# Changing a minibinder against glycine cleavage system protein H

The target is glycine cleavage system protein H from Lactiplantibacillus.

Target sequence: MSKNESAWKTMLNYYKEEHQAIHAPMVYGDLWVQTKSRQRFVFGLTADAQAALGDVLTITTPANNVHINAGETLITITGTQETKQLASPFSVTVQKINTDLADQPALIGQQAEKDNWLAKVKAD

Starting binder: SLTKEQIKKIKKILMKQMKIFHKEVHNLFDSIFDDDDEVEKLLDKMEEIGEDEVDEDIDEKEKKAHKEFKKIFRNFLKAVMKEVKEVLQ

Backbone model:
């Protein structure tokens, strides 16, 4: 066992905690928005929005590489209680859609809020 | 055996060196990885394998990041030890 093993774990945990704090999601309407880099973000569904939708039935997603202007609908979600049009908070280009959720929308009600990511995007 | 003044100085040293450590690691990972998920995956792997172990299942980006992280960690320890010795003289 290295003499430095306790310090190694401490500094690694220190960096992990600071990293998680810097990248903590912020809420914009029905989306949580997580910063991944200067221009890269992850958009996901808030627990409050999920509750308002009820059981989620369908998720309509854009294709990759589509540009979405600020305020335009990025994703439409239909649940048992209502339909939500999720507008992008800023202009983006879609880089990746969560196809697991698009293919199995019921997963939204079965997993943690952080796992309900919808789209990875690049800001203009 | 440490005085209150020595303890205060040592805390300031640690705070300074931890900020330097964080900045250097951030710049390292930003230079190597494009996606935060890659950073998180590597951090979890390094937690499992410890300082001196090599995980043969990691890719070349992760190997480079791990190697450079180890250098930054060792430099942190050296800097802390050097400054603390000066306080304890």
């Amino acid at each position: 066992m290295s003499k430095n093993e306790s310090a190694w774990k401490t500094m690694l945990n220190y960096y992990k905690e600071e990293h998680q704090a810097i990248h903590a999601p912020m809420v914009y309407g029905d989306l949580w928005v997580q910063t991944k880099s200067r221009q890269r973000f992850v958009f996901g569904l808030t627990a409050d929005a999920q509750a308002a939708l009820g059981d989620v039935l369908t998720i309509t997603t854009p294709a990759n590489n589509v540009h979405i202007n600020a305020g335009e609908t990025l994703i439409t979600i239909t649940g048992t209680q209502e339909t939500k049009q999720l507008a992008s908070p800023f202009s983006v280009t879609v880089q990746k859609i969560n196809t697991d959720l698009a293919d199995q929308p019921a997963l939204i009600g079965q997993q943690a809020e952080k796992d309900n990511w919808l789209a990875k995007v690049k800001a203009d | 055996s440490l005085t209150k003044e020595q303890i205060k100085k040592i805390k300031k040293i640690l705070m300074k060196q931890m900020k330097i450590f964080h900045k250097e690691v951030h710049n390292l990972f930003d230079s190597i990885f494009d996606d935060d998920d890659e950073v998180e995956k590597l951090l979890d792997k390094m937690e499992e394998i410890g300082e001196d172990e090599v995980d043969e299942d990691i890719d070349e980006k992760e190997k480079k990041a791990h190697k450079e992280f180890k250098k930054i960690f060792r430099n942190f320890l050296k800097a802390v030890m050097k400054e603390v010795k000066e306080v304890l003289q």

Every structure and binding effect described here is computed, and none is measured.

## V25L, H26V and F76L

Is this variant predicted to be a stronger binder, a weaker binder, or no different? A weaker binder, so the start remains the running best. The binder's V25 rests on target Y15, H26 grazes it, and F76 meets target M11. The variant cannot be placed reliably, leaving the cause open.

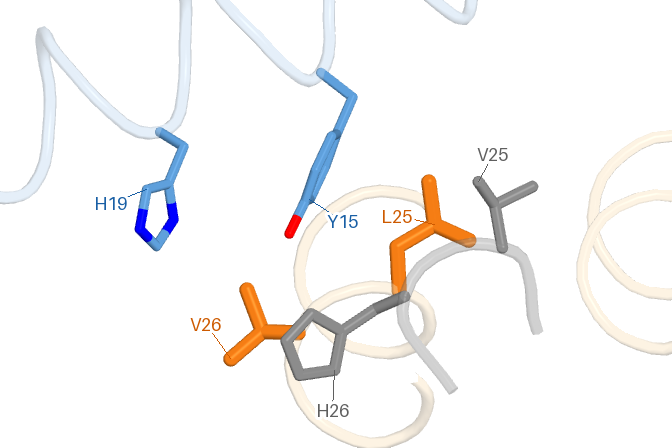
V25L and H26V near target Y15 and H19, with old side chains gray, new ones orange and target residues blue. Throughout, dashed lines are the polar contacts of just the one model drawn; the text follows the consensus of the predictions, so the two can differ.

## V39H, M46K and F76V

Do these changes raise, lower, or preserve predicted binding? They lower it sharply. Binder V39 originally touches target H19, M46 meets target W8 and L12, and F76 meets target M11. No dependable pose emerges, but lysine's charge plausibly suits methionine's nonpolar neighbours poorly.

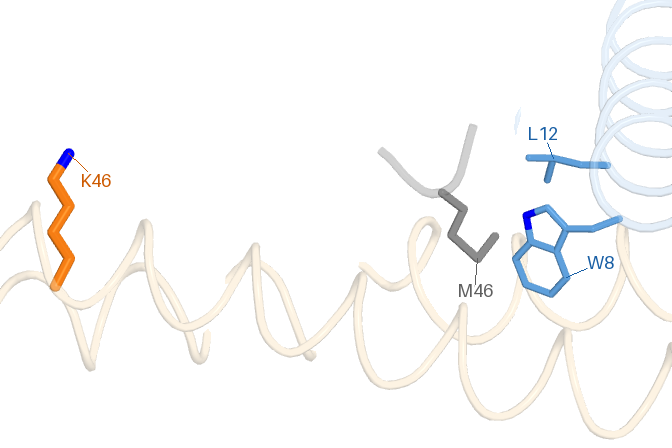
M46K laid onto the earlier pose, beside target W8 and L12.

## F21I and L77V

What does this pair do to modelled binding? It weakens binding. Binder F21, on helix 1, lies against target M11 and Y14, while L77, on helix 3, touches target N4. Smaller side chains may cover less surface, though their contacts are uncertain.

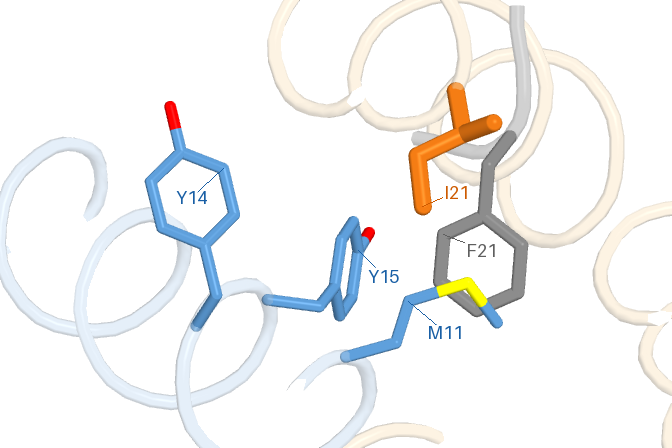
F21I with target M11, Y14 and Y15.

## F21V, G50M and E51Y

Where does the prediction put this variant: stronger, weaker, or unchanged? Much weaker. Binder F21 loses its ring again, and bulk enters the loop where G50 skims target E5 and W8. Binder E51 originally hydrogen-bonds to target S2 and leans on target W8. Without a reliable pose, the cause stays unclear.

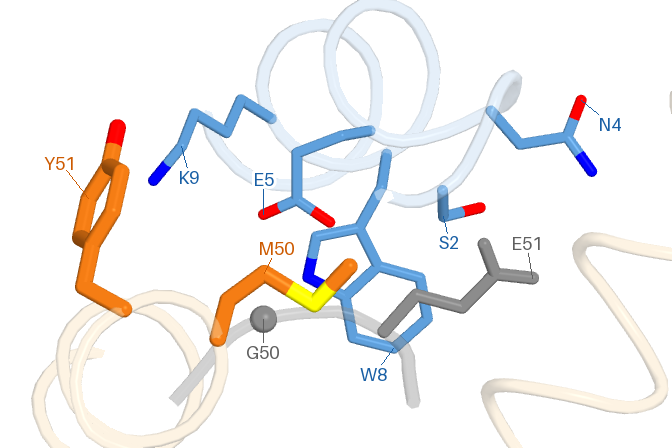
E51Y and G50M laid onto the earlier pose, with target S2, N4, E5, W8 and K9.

## H26I and F69H

Is predicted binding raised, lowered, or preserved? Greatly lowered. Binder H26 only brushes target Y15, whereas F69, on helix 3, nestles against target W8 and L12. A polar histidine may fit that greasy patch badly, although the new arrangement is unresolved.

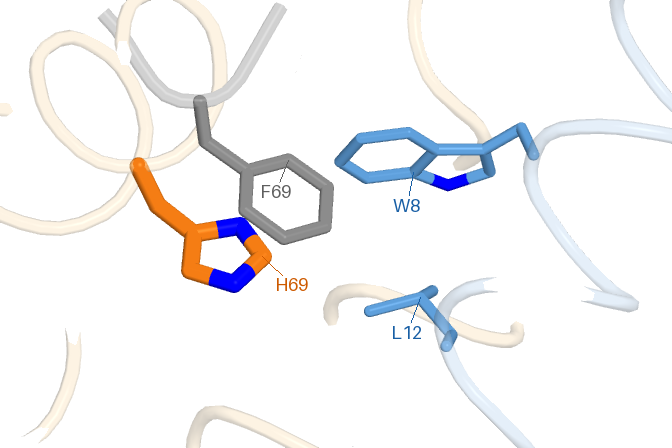
F69H beside target W8 and L12.

## H22F, E47Q and F73V

What happens to computed binding? Nothing notable, and the changes are dropped. Binder F22 keeps histidine's contacts with target Y14, Y15 and E18. Binder Q47 trades a salt bridge to target K16 for hydrogen bonds to target N13 and K16. The smaller V73 still reaches target W8 and M11, perhaps the contacts that matter most there.

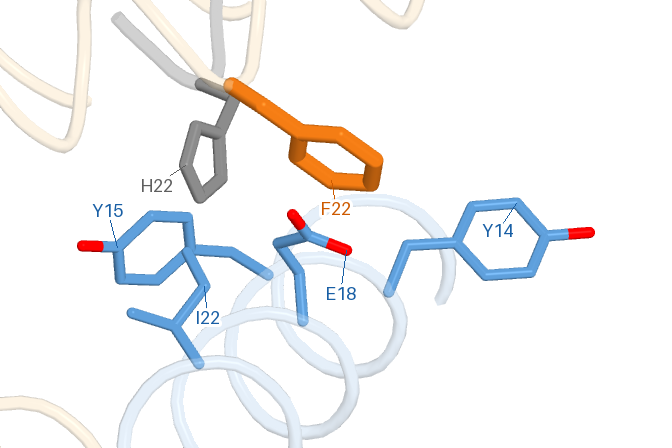
H22F among target Y14, Y15, E18 and I22.

## F29R, E40N and F76Y

Should we expect a stronger binder, a weaker one, or no difference? A far weaker one is predicted. Binder F29 and F76 originally meet target Y15 and M11 respectively, and E40 grazes target H19. Adding charge and a hydroxyl to nonpolar contacts may be costly, but no trustworthy pose confirms this.

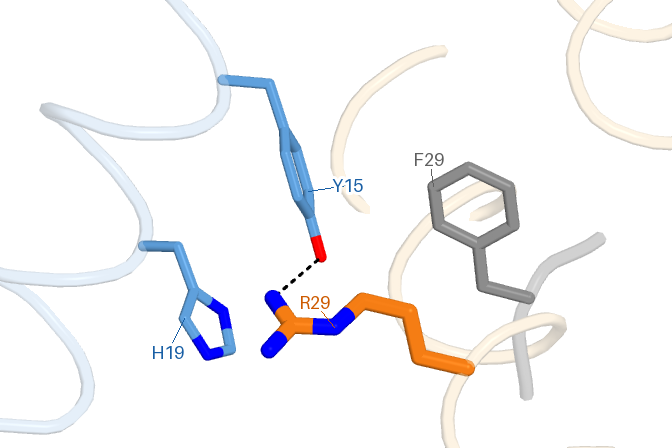
F29R near target Y15 and H19.

## V39H and M46R

Does this pair raise, lower, or preserve modelled binding? It lowers it steeply. The binder's placement becomes uncertain. Again a positive charge replaces methionine beside target W8 and L12, and again V39H accompanies it near target H19, so neither change can be blamed alone.

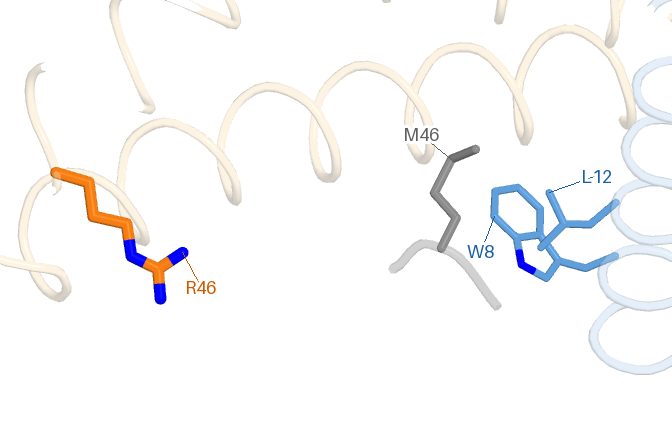
M46R laid onto the earlier pose, with target W8 and L12.

## H26Y and D36P

What do these changes do to predicted binding? They strengthen it, making this the running best. Binder Y26 lightly reaches target H23, S37 and R38 as well as Y15. Binder P36 gives up aspartate's salt bridge to target K36 but stays against it, and its backbone hydrogen-bonds to target H19. Proline may steady the start of helix 2, though either change could supply the gain.

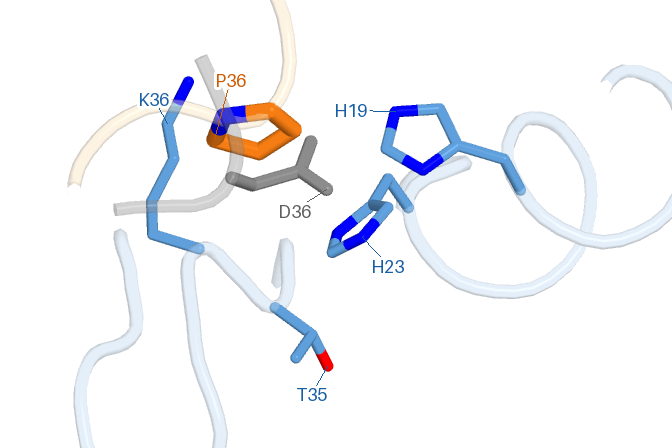
D36P with target H19, H23, T35 and K36.

## F29N and E51R

Is the modelled binder stronger, weaker, or unchanged? Much weaker. The binder loses a ring against target Y15 and reverses a loop charge beside target W8. Either could disturb the fit, and no convincing pose is found.

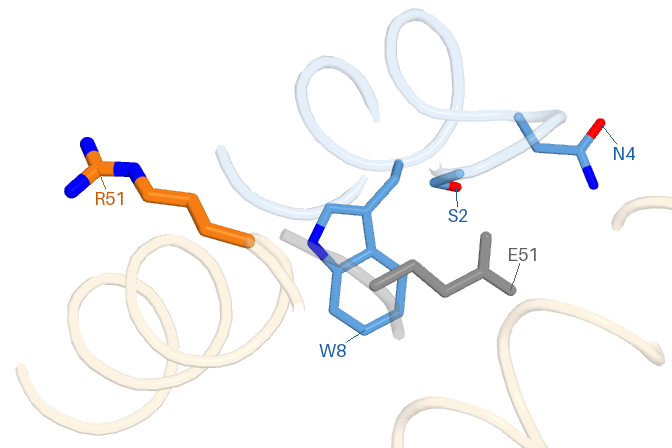
E51R laid onto the earlier pose, near target S2, N4 and W8.

## D30E, F76L and L77V

Does this trio raise, lower, or preserve computed binding? It roughly preserves it, and the running best stands. The binder's longer E30 forms a salt bridge with target R38, L76 keeps contact with target M11, and V77 only grazes target N4. Gains and losses may cancel.

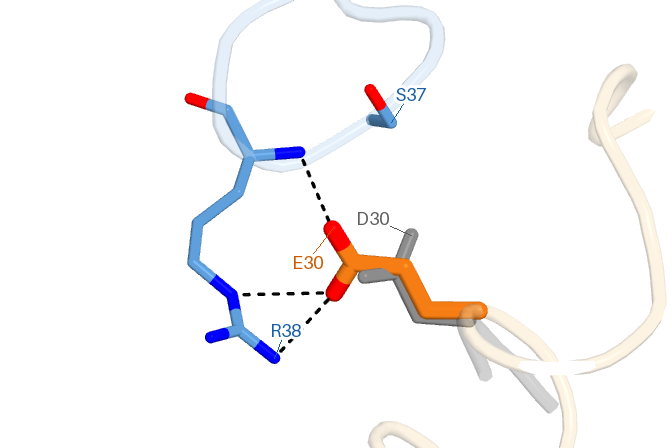
D30E beside target S37 and R38.

## F29T and F73W

How does predicted binding respond? It holds steady, and neither change is kept. Binder T29 nearly lets go of target Y15, while W73 still covers target A7, W8 and M11. A new backbone hydrogen bond between binder Y26 and target Y15 may help compensate.

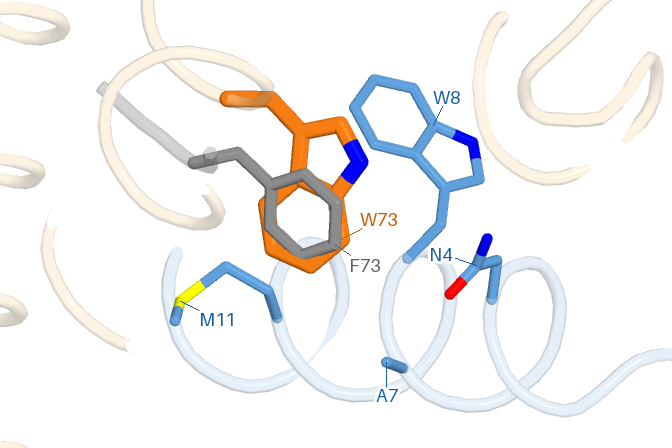
F73W with target N4, A7, W8 and M11.

## P36N, D44L and M46I

Is this variant expected to be stronger, weaker, or the same? Weaker. Binder N36 hydrogen-bonds to target K16 and H19, but L44 cannot keep aspartate's salt bridge to target K16, and branched I46 scarcely reaches target W8 and L12. The binder shifts, suggesting that helix 2 has lost some anchoring.

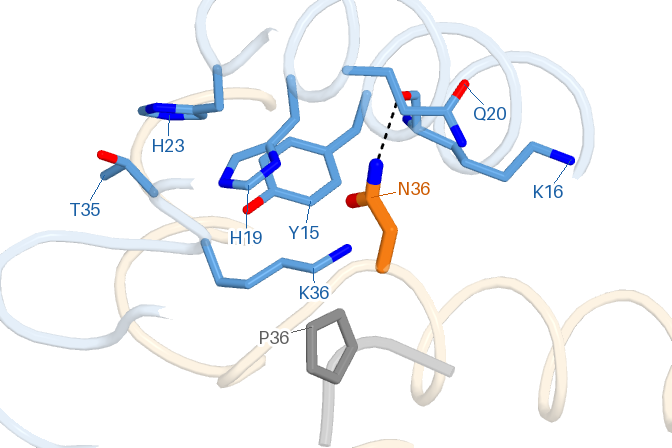
P36N among target Y15, K16, H19, Q20, H23, T35 and K36.

## Y26R, M46Q and E47D

Is modelled binding raised, lowered, or preserved? Sharply lowered. Binder Y26 and E47 make only light contacts in the running best. The new pose is uncertain, but glutamine at 46 is a suspect, since it brings polarity to target W8 and L12.

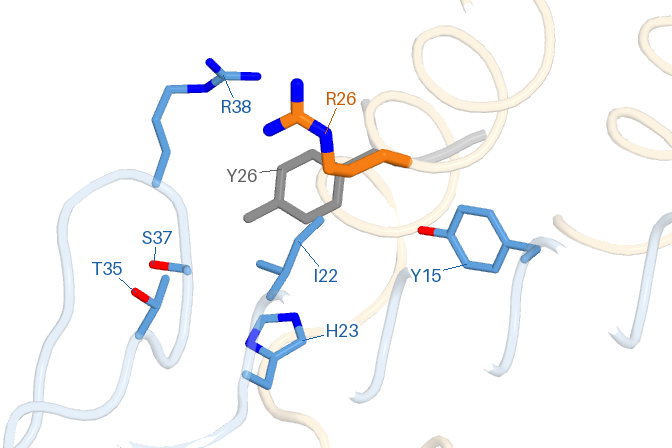
Y26R laid onto the earlier pose, with target Y15, I22, H23, T35, S37 and R38.

## D37E and D44N

What does this pair do to computed binding? It strengthens binding, and both changes carry forward. Binder N44 replaces the salt bridge to target K16 with a hydrogen bond, while position 37 has no lasting contact before or after. These contacts do not explain the gain.

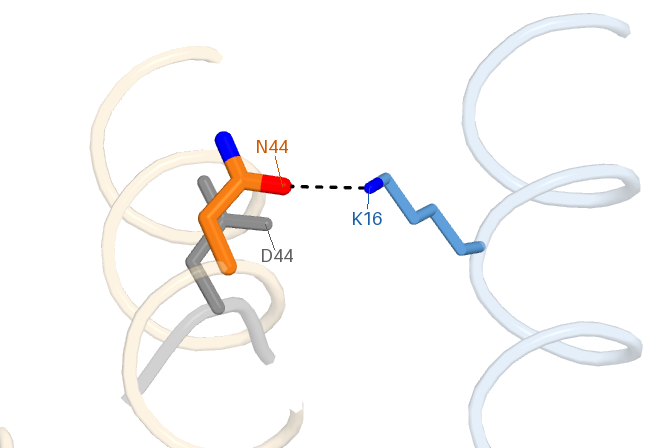
D44N beside target K16.

## H22A and K41E

Is the prediction stronger, weaker, or unchanged binding? Far weaker binding. Binder H22 spans target Y14, Y15 and E18, whereas alanine reaches only the first. The binder moves, and its M18 and F21 lose target Y14. Position 41 has no steady contact either way, although its charge reversal could act indirectly.

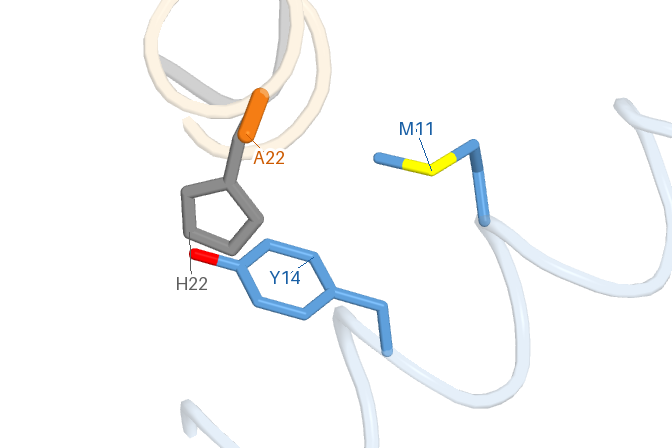
H22A near target M11 and Y14, with the old binder laid onto the new pose.

## D30E, D35E and E47Q

Do these changes raise, lower, or preserve predicted binding? They raise it, giving a new running best. Binder E30 settles against target S37 and hydrogen-bonds to the backbone of target R38. Binder position 35 switches its salt bridge from target K36 to R40, and Q47 holds target K16 by a hydrogen bond instead of a salt bridge. Glutamate's extra reach may help.

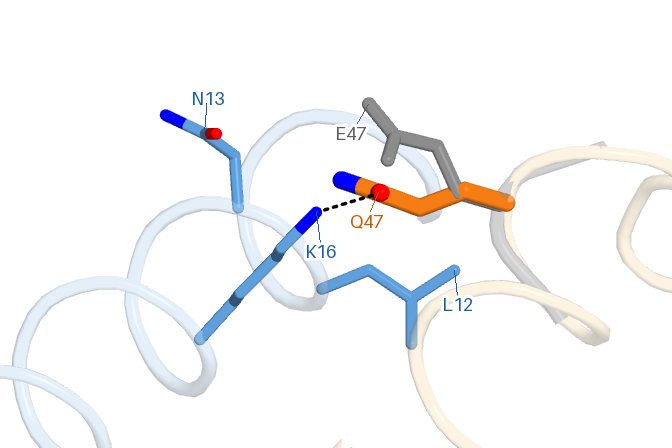
E47Q with target L12, N13 and K16.

## D34E and V39I

What happens to modelled binding? Nothing notable, so the running best stays. Binder E34 retains the backbone hydrogen bond to target R40, and I39 still rests on target H19. Both changes add a carbon while keeping similar chemistry.

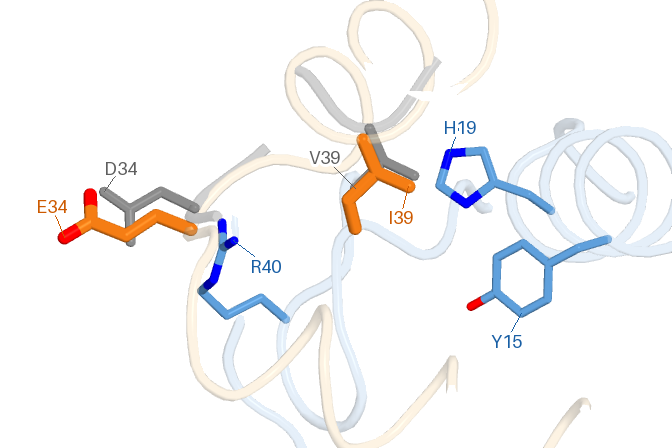
V39I and D34E with target Y15, H19 and R40.

## M18K and H22A

Is this variant predicted to be stronger, weaker, or no different? Stronger, and both changes are kept. Binder K18 lies against target M11 and Y14 as methionine does, probably using its hydrocarbon stem. Binder A22 touches only target Y15, while Y26 gains contact with target I22. H22A fares badly alongside K41E, so its effect may depend on the surrounding sequence.

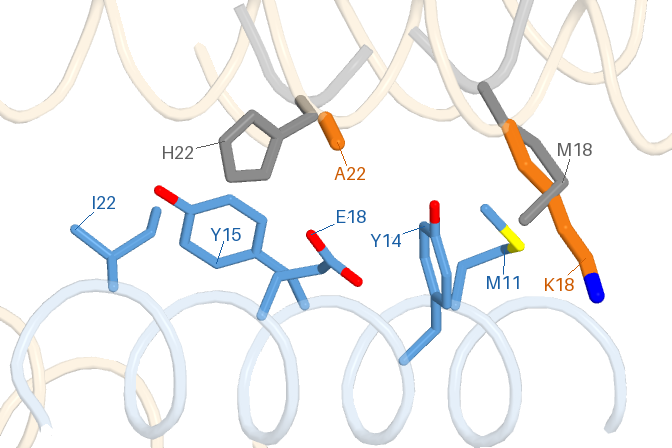
H22A and M18K with target M11, Y14, Y15, E18 and I22.

## What this target wants from a binder

The overall best carries M18K, H22A, H26Y, D30E, D35E, D36P, D37E, D44N and E47Q, and is predicted to bind far better than the start.

Final binder: SLTKEQIKKIKKILMKQKKIFAKEVYNLFESIFDEPEEVEKLLNKMQEIGEDEVDEDIDEKEKKAHKEFKKIFRNFLKAVMKEVKEVLQ

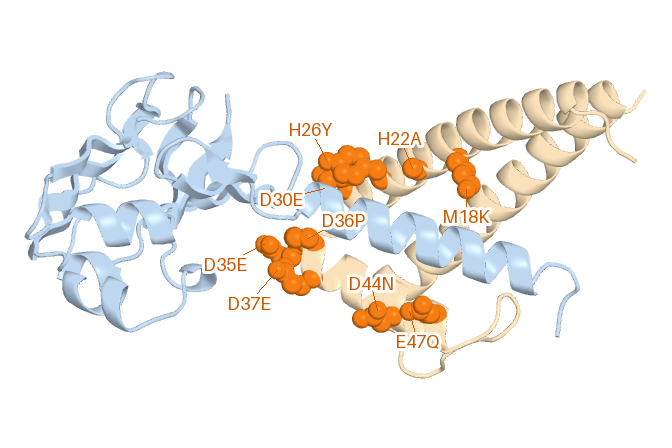
The final complex, with the target pale blue, the binder pale orange and side chains that differ from the start as orange spheres.

The predictions favor nonpolar cover for target W8, M11, L12, Y14 and Y15, supplied by binder F21, V25, L43, M46 and F69. Binder positions 29, 73 and 76 share this surface but tolerate some substitutions in combination.

Around it, they favor amides at binder 44 and 47 facing target K16, and glutamates at 30, 35 and 37 facing the target's basic K36 to R40 stretch. Binder K18, A22, Y26 and P36 complete the preferred set, though every gain comes from grouped changes.

They argue against charged or polar residues at binder 46 and 69, smaller side chains at 21, histidine at 39, arginine or asparagine at 29, and replacing E51. Each appears only in variants predicted to bind more weakly, although none is tested alone.